Designing a minibinder against a bacterial Activator of Hsp90 ATPase homologue

The target is the bacterial Activator of Hsp90 ATPase homologue 1/2-like C-terminal domain-containing protein.

Target sequence: MSNEPIVVRHTFQANAADVWHAISDDETMRQWFFAQIPGFAPVVGTETVFDVHHNGKVYTHRWQVTEVTPQALLVYQWQYDGYPGDSEVRWKLQETENGTELTLTHSGGETFPQDNPDFSRENAEAGWQYLIKESLATYLDGNNT

Starting binder sequence: MRRRRPRLLIAMVVADEERGQLRIRILYRDAEGRARTLEDPLEGYPVEEDESPNIFDPPLGPFTREELERLAEERLEALAR

Here is the predicted structure of the unmutated complex.
């Protein structure tokens, strides 16, 4: 149970190109995802490092892009400097007749220190639900009208 | 009578390390339906108050999401005048 990936799925009315741009363009990602992203490109080997502050702690996110199929798949490793553990985030897009289905899969979160509640599955799942079903959805719906 | 009201999309906090203060970043839809960004200083809020409610969430500083959205709405309302 605790080793199962987190999976969040949502269908946007936007086409695949627009959804892809929102998850892979750094200026856009700063608007709905993390304002702290210093740069990002959907190119294998791209490394992105930024700090998130929470409860007097600093969590330095480190991503490394490992797979890219434009408008279909973006995969990167997700680690925290100074903490053990290694995870993978997969963004899969599938065009439908009425929009684009996005499936976010976050695997390996159980490898982070589980005595720190900030790394709990509950925290990660709540975060992904908000980010995708509220933040990204608001960004894309606001731009579609 | 008046122009259509700007519509808030997303508000979050940005740290201005150079000036040592927080800023509010507001993504909104203007009267013509275009997405725009407004950024303003948050007077009295130093960068040490940079904070996210969850390590997986956008930063909101010392504010709840509702509080930050209210601050954003005030600025959008001022912009429309």
């Amino acid at each position: 149970m605790s080793n199962e990936p987190i999976v969040v799925r949502h269908t946007f009315q936007a086409n695949a190109a627009d959804v892809w741009h929102a998850i892979s363009d750094d200026e856009t990602m700063r608007q709905w995802f993390f304002a702290q992203i210093p740069g990002f490109a959907p190119v294998v080997g791209t490394e992105t490092v930024f700090d998130v502050h929470h409860n007097g702690k600093v969590y330095t996110h480190r991503w490394q892009v490992t797979e890219v199929t434009p408008q279909a798949l973006l995969v990167y490793q997700w680690q925290y400097d100074g903490y053990p553990g290694d995870s993978e985030v997969r963004w899969k897009l599938q065009e439908t007749e009425n929009g684009t289905e996005l499936t976010l899969t976050h695997s390996g979160g159980e490898t982070f220190p589980q005595d720190n509640p900030d790394f709990s599955r509950e925290n990660a799942e709540a975060g992904w639900q908000y980010l995708i079903k509220e933040s990204l959805a608001t960004y894309l719906d606001g731009n579609n009208t | 009578m008046r122009r259509r009201r700007p519509r808030l999309l997303i508000a979050m906090v940005v740290a201005d390390e150079e000036r040592g203060q927080l800023r509010i970043r507001i993504l909104y839809r203007d009267a013509e339906g275009r997405a725009r960004t407004l950024e303003d200083p948050l007077e009295g809020y130093p960068v040490e108050e940079d904070e996210s409610p969850n390590i997986f969430d956008p930063p909101l500083g010392p504010f709840t999401r509702e509080e930050l959205e209210r601050l954003a709405e005030e600025r959008l309302e001022a912009l429309a005048r």

All structures and changes in binding described here are computed predictions, not experimental observations.

What happens with L9V, which shortens a leucine in the binder's first strand that rests against target T138 and G142?

Prediction: The variant is expected to be a much weaker binder than the starting design, which remains the reference. It cannot be placed reliably on the target, so its contacts are unknown. Valine may be too short to reach this helix.

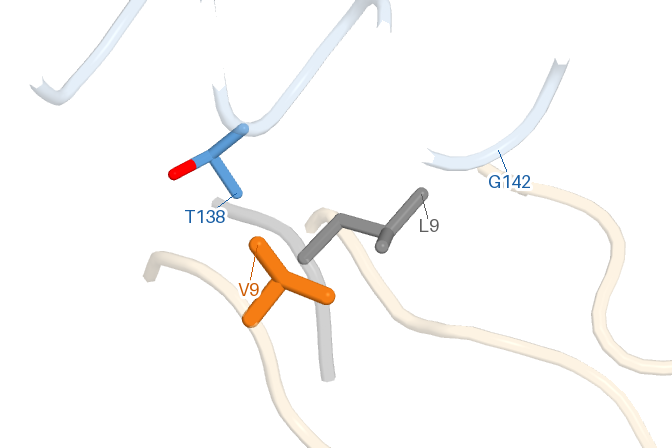
L9V beside target T138 and G142, with the old side chain in gray, the new one in orange and target residues in blue. These views use one predicted model apiece and draw its polar contacts as dashes; the text counts only contacts that most of the models share.

Binder G33, in the third strand, only grazes target T145. How does G33I fare?

Prediction: Predicted affinity is much lower, and glycine stays. No dependable model of the complex emerges. So faint an original contact explains little, though a branched side chain might strain a backbone shape that glycine allows.

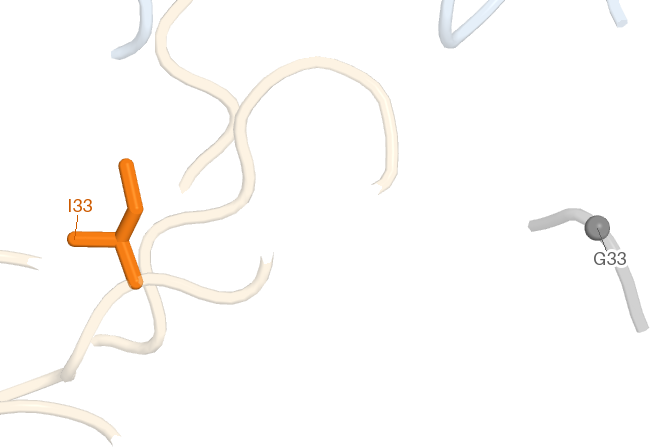
G33I, with the variant laid onto the earlier design's pose and no target residue close enough to draw.

Binder F56 sits in a loop, against target W78, N123 and A124. What comes of adding a hydroxyl with F56Y?

Prediction: Predicted affinity is about the same, so the reference is unchanged. Tyrosine still meets target N123 and A124, though not W78. The shared aromatic ring probably preserves most of the fit.

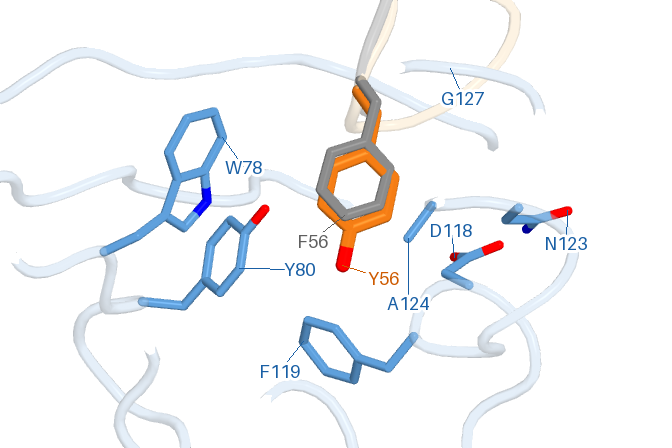
F56Y among target W78, Y80, F119, N123 and A124.

What if F56Q replaces that same ring, with its contacts to target W78, N123 and A124, by a flexible amide?

Prediction: This variant is predicted to bind far worse and is set aside. Its position on the target is uncertain. Polar glutamine is likely a poor substitute for a broad nonpolar face next to tryptophan and alanine.

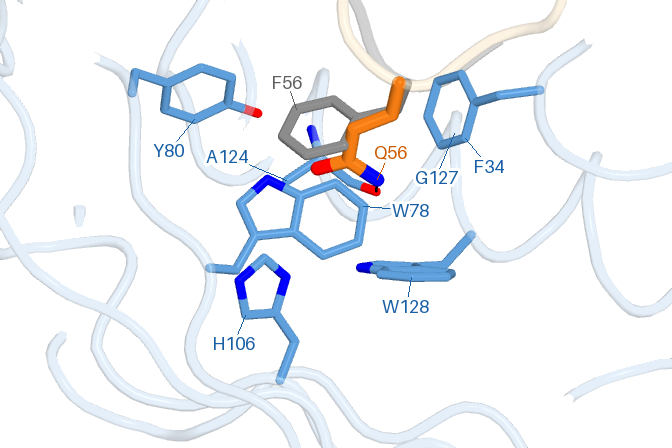
F56Q with target F34, W78, Y80, A124 and W128.

In the first strand, binder M12 lies against target Q31, W32 and A35. What does a positive charge do here, in M12R?

Prediction: Predicted affinity is lower, and the reference keeps methionine. Arginine hydrogen-bonds to the target's W32 backbone and to Y130 and S135. Elsewhere, binder R29, F56 and P59 lose their respective contacts with target T145, W78 and A35. The new bonds may not repay those losses and the cost of partly burying a charge.

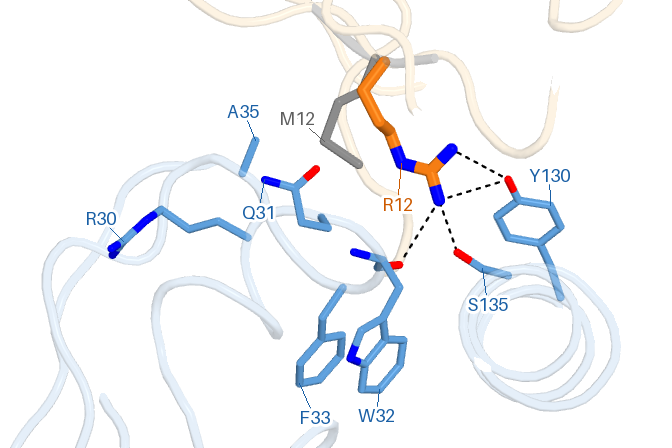
M12R near target Q31, W32, A35, Y130 and S135.

Binder I24, in the second strand, has no lasting contact with the target. Does I24L make a difference?

Prediction: The variant is predicted to bind better and becomes the reference. Leucine makes no steady target contact either, and binder R29 loses its hydrogen bond to target T145, so the contacts do not explain the gain. A change in the binder's own packing is one possibility.

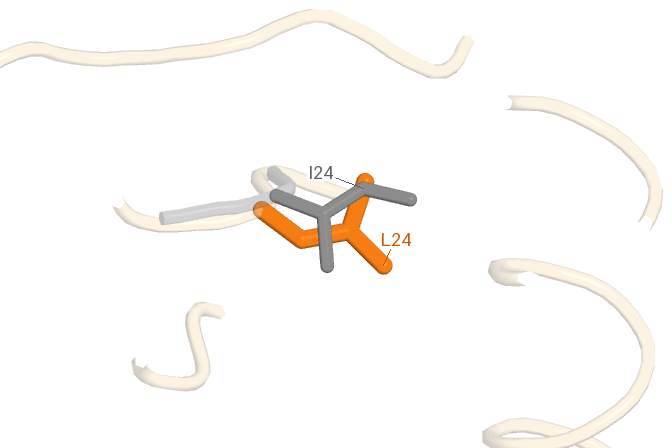
I24L, with no target residue near enough to be shown.

With L24 in place, binder F56 still touches target W78, N123 and A124. How does F56Y fare in this setting?

Prediction: This time a weaker binder is expected, and phenylalanine stays. Tyrosine keeps the same partners, leaving no clear cause in the contacts. Its hydroxyl seems to offer no advantage, and whether it is tolerated may depend on the rest of the binder.

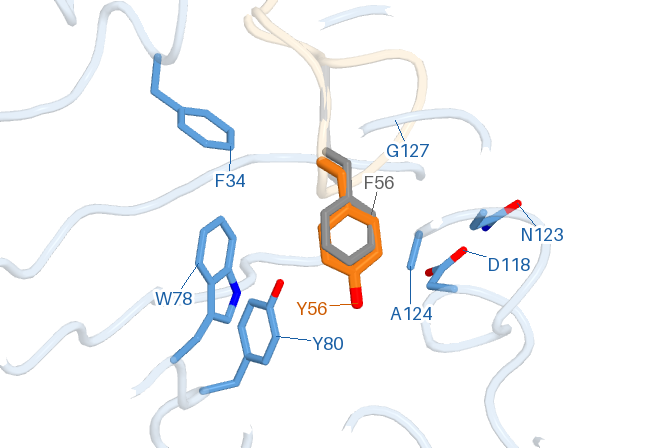
F56Y with target F34, W78, Y80, N123 and A124.

Binder M12 still rests on target Q31, W32 and A35. What about M12Q, which is polar but neutral and similar in length?

Prediction: Predicted affinity is higher, and M12Q joins I24L in the reference. Glutamine lies against target Q31 and hydrogen-bonds to the backbone of R30 and Q31. Binder P58 gains contact with target F34, while binder R25, T37 and N54 lose hydrogen bonds to target R30, Q31 and N123, respectively. The amide probably satisfies exposed backbone groups at this helix end without arginine's bulk or charge.

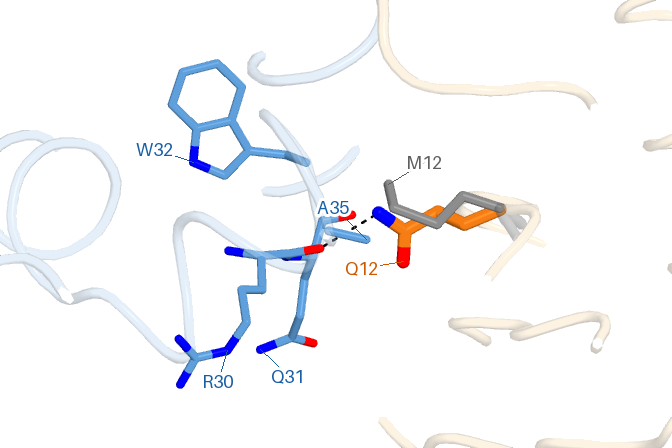
M12Q beside target R30, Q31, W32 and A35.

Nearby in the first strand, binder I10 nestles against target W32 and Y139. What follows from trimming it with I10A?

Prediction: The variant is predicted to bind much worse, so isoleucine is retained. Alanine has no stable contact with the target. Binder Q12 and P58 also stop packing against target Q31 and F34, although binder N54 regains its bond to the target's N123 backbone. Isoleucine's nonpolar bulk appears to anchor the strand on these aromatic rings.

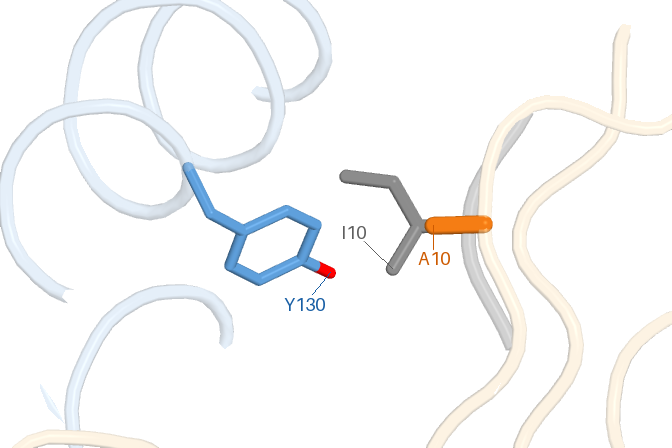
I10A and target Y130, with the old binder laid onto the new pose.

Binder E51, in the loop, leans on target H54 and hydrogen-bonds to the backbone of N55. What is the effect of E51Y?

Prediction: A much weaker binder is expected, and the substitution is dropped. Tyrosine touches target H54 and N55 but makes no hydrogen bond there, while binder N54 recovers its bond to target N123. Ring packing apparently cannot replace glutamate's polar interaction at this edge.

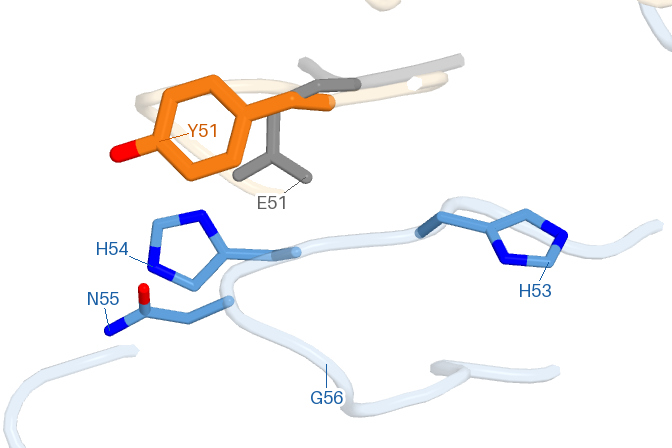
E51Y next to target H53, H54, N55 and G56.

Further along the loop, binder D57 only brushes target F34, V52 and G127. How does exchanging its charge for a longer, nonpolar chain in D57M turn out?

Prediction: Predicted affinity is much higher, and the reference now carries M12Q/I24L/D57M. Methionine settles onto target A126 and G127, and hydrogen bonds form from binder E51 to target H54 and from binder N54 to the target's N123 backbone. Alanine and glycine leave a shallow surface on the helix, which likely suits a pliable hydrophobic chain better than a carboxylate that prefers water.

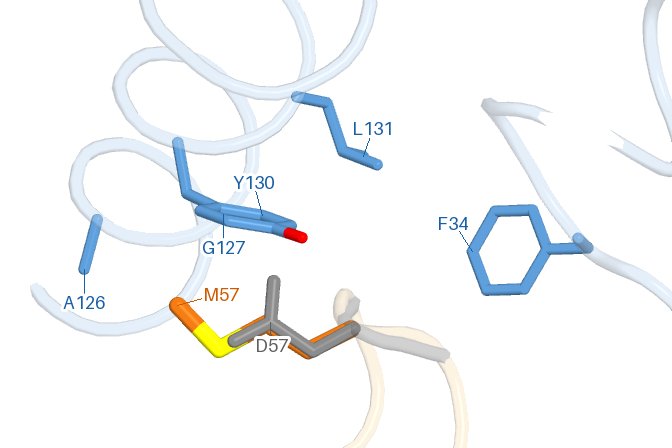
D57M among target F34, A126, G127, Y130 and L131.

Binder Q12 touches target Q31 and bonds to the backbone of R30 and Q31. What does Q12R do in this reference?

Prediction: The variant is predicted to bind worse, so glutamine remains. Arginine again bonds to the target's W32 backbone, Y130 and S135, while binder E51 and R65 lose their hydrogen bonds to target H54 and Y130. The new arginine may compete with binder R65 for that tyrosine, a reminder that new bonds can displace existing ones.

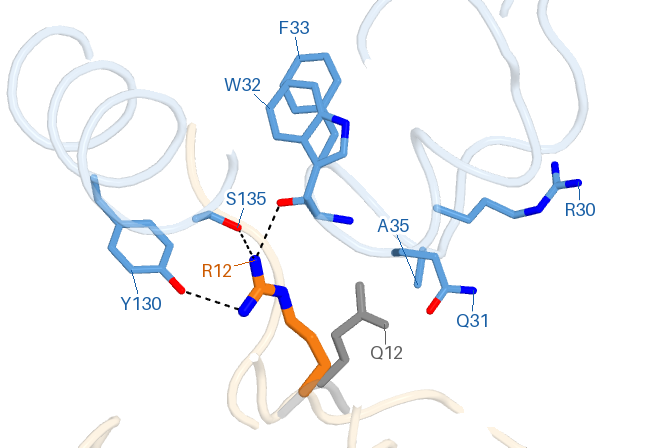
Q12R near target R30, Q31, W32, Y130 and S135.

Binder P53 makes only glancing contact with target H54. What happens to binding when this loop residue changes in P53N?

Prediction: Predicted affinity is lower, and proline is kept. Asparagine is just as marginal a neighbor of target H54, and binder E51 loses its hydrogen bond to that histidine. Proline's rigidity may help hold the adjacent residues in position.

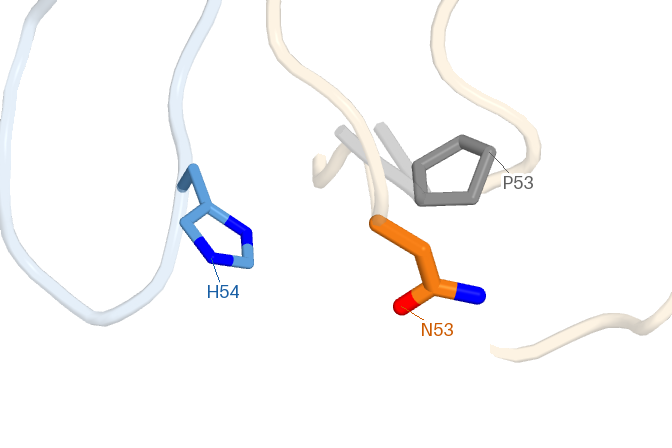
P53N beside target H54.

Next in the loop, binder N54 contacts target N123 and hydrogen-bonds to its backbone. Does N54D, with nearly the same shape, change anything?

Prediction: It is expected to be a far weaker binder, leaving the reference as it is. Aspartate still touches target N123, but the hydrogen bond disappears, and binder F56 loses contact with target Y80. Asparagine can donate a hydrogen bond to a backbone carbonyl and charged aspartate cannot, which plausibly accounts for part of the drop. The added charge may also be unwelcome.

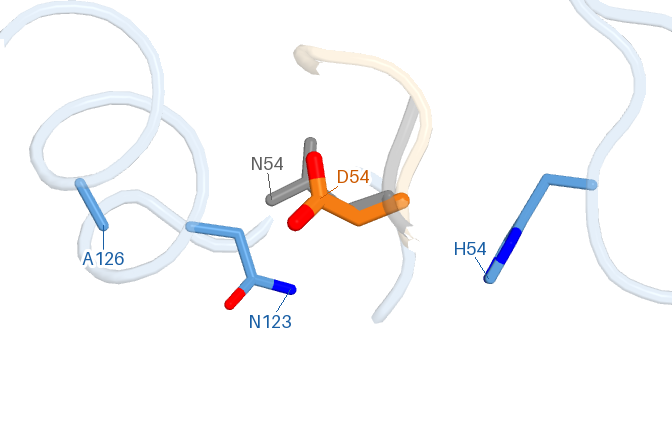
N54D with target H54, N123 and A126.

In the second strand, binder L27 rests on target Y139. How does the smaller, more polar side chain of L27T compare?

Prediction: Predicted affinity is essentially unchanged, and the substitution is not carried forward. Threonine reaches target Q31 as well as Y139, and binder P58 picks up target Y130. The tyrosine contact seems not to require leucine's full bulk.

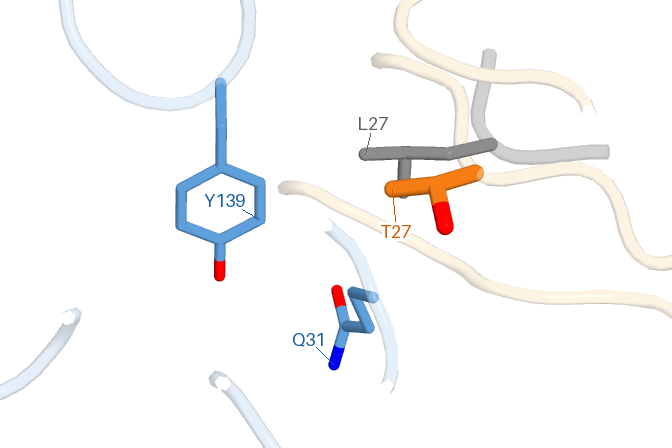
L27T beside target Q31 and Y139.

Binder S52 uses its backbone in the loop to hydrogen-bond to target H54 and the backbone of H53. What happens when S52Y adds a large ring?

Prediction: The variant is predicted to bind far worse, and serine stays. The backbone bonds persist, and tyrosine meets target F34, Q36 and V52, with a hydrogen bond to Q36. Binder I55 and P58 gain target V52 and Y130, respectively. However, binder F56 parts from target Y80 and F119, and binder E51 loses its bond to target H54. Despite its new contacts, the ring probably pushes the loop out of its preferred seat.

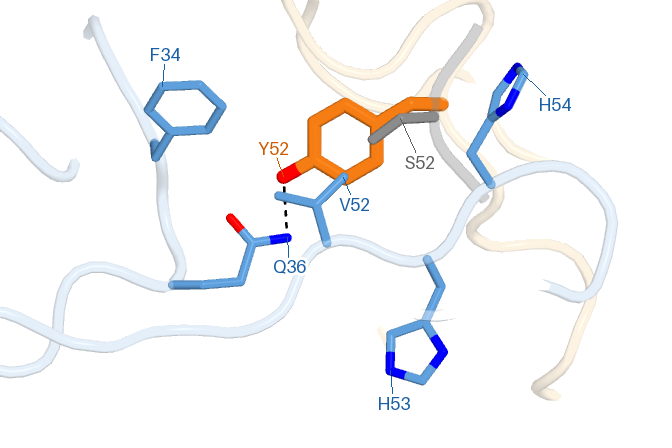
S52Y among target F34, Q36, V52, H53 and H54.

In the current reference, binder F56 lies against target Y80, F119, N123 and A124. What about F56L, which is still hydrophobic but has no ring?

Prediction: A weaker binder is expected, and the reference stands. Leucine shifts to target W78, A124, G127 and W128. Binder P58 gains target Y130, while binder E51 loses its bond to target H54. Hydrophobicity alone seems insufficient, and the substitutions here together suggest a preference for a plain aromatic ring.

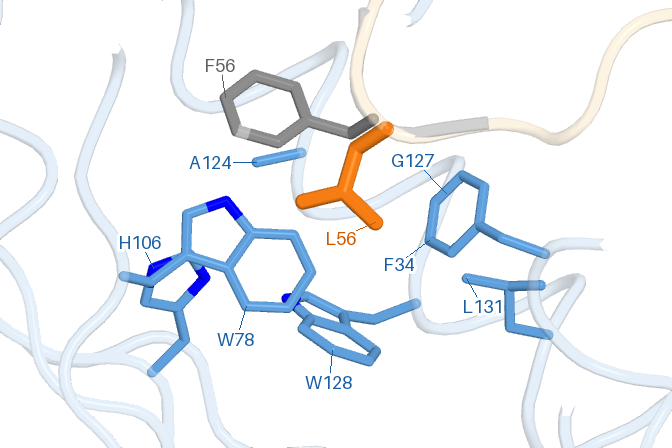
F56L with target F34, W78, A124, G127 and W128.

The best design overall is M12Q/I24L/D57M, which has a confidently modelled interface and is predicted to bind far better than the starting design.

Final binder sequence: MRRRRPRLLIAQVVADEERGQLRLRILYRDAEGRARTLEDPLEGYPVEEDESPNIFMPPLGPFTREELERLAEERLEALAR

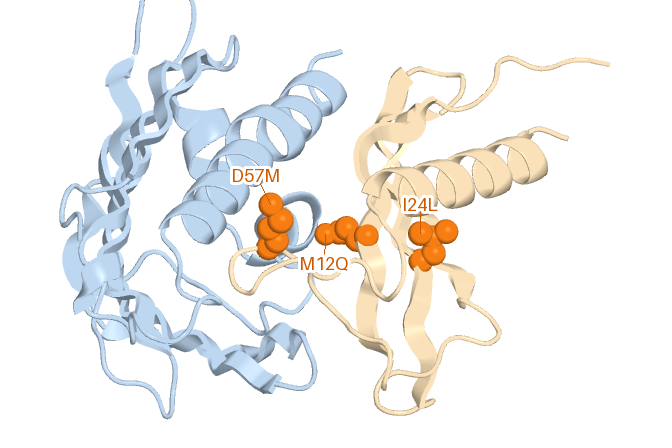
The final complex, with the target in pale blue, the binder in pale orange and side chains that differ from the start as orange spheres.

The predictions favor a binder that holds this target with both its strands and its loop. On the first strand, they favor sizable nonpolar side chains, with binder L9 against target T138 and G142 and binder I10 against target W32 and Y139. At binder position 12 they prefer neutral glutamine, bonding to the target's R30 and Q31 backbone. On the second strand, position 27 accepts leucine or threonine, and leucine is preferred at 24 despite making no steady target contact.

In the binder's loop, the predictions favor glutamate at 51, small serine at 52, proline at 53 and a hydrogen-bond-donating asparagine at 54. Phenylalanine suits position 56, near target Y80, F119 and A124, and methionine at 57 covers target A126 and G127, giving the largest predicted gain. Binder I55, P58 and R65 also contribute contacts, though no variant tests them.

The changes to avoid, by these predictions, are shrinking binder positions 9 or 10, arginine at 12, isoleucine in place of G33, tyrosine at 51 or 52, asparagine at 53, aspartate at 54 and removing the ring at 56. Added contacts appear most useful when they leave the loop's existing hold on the target intact.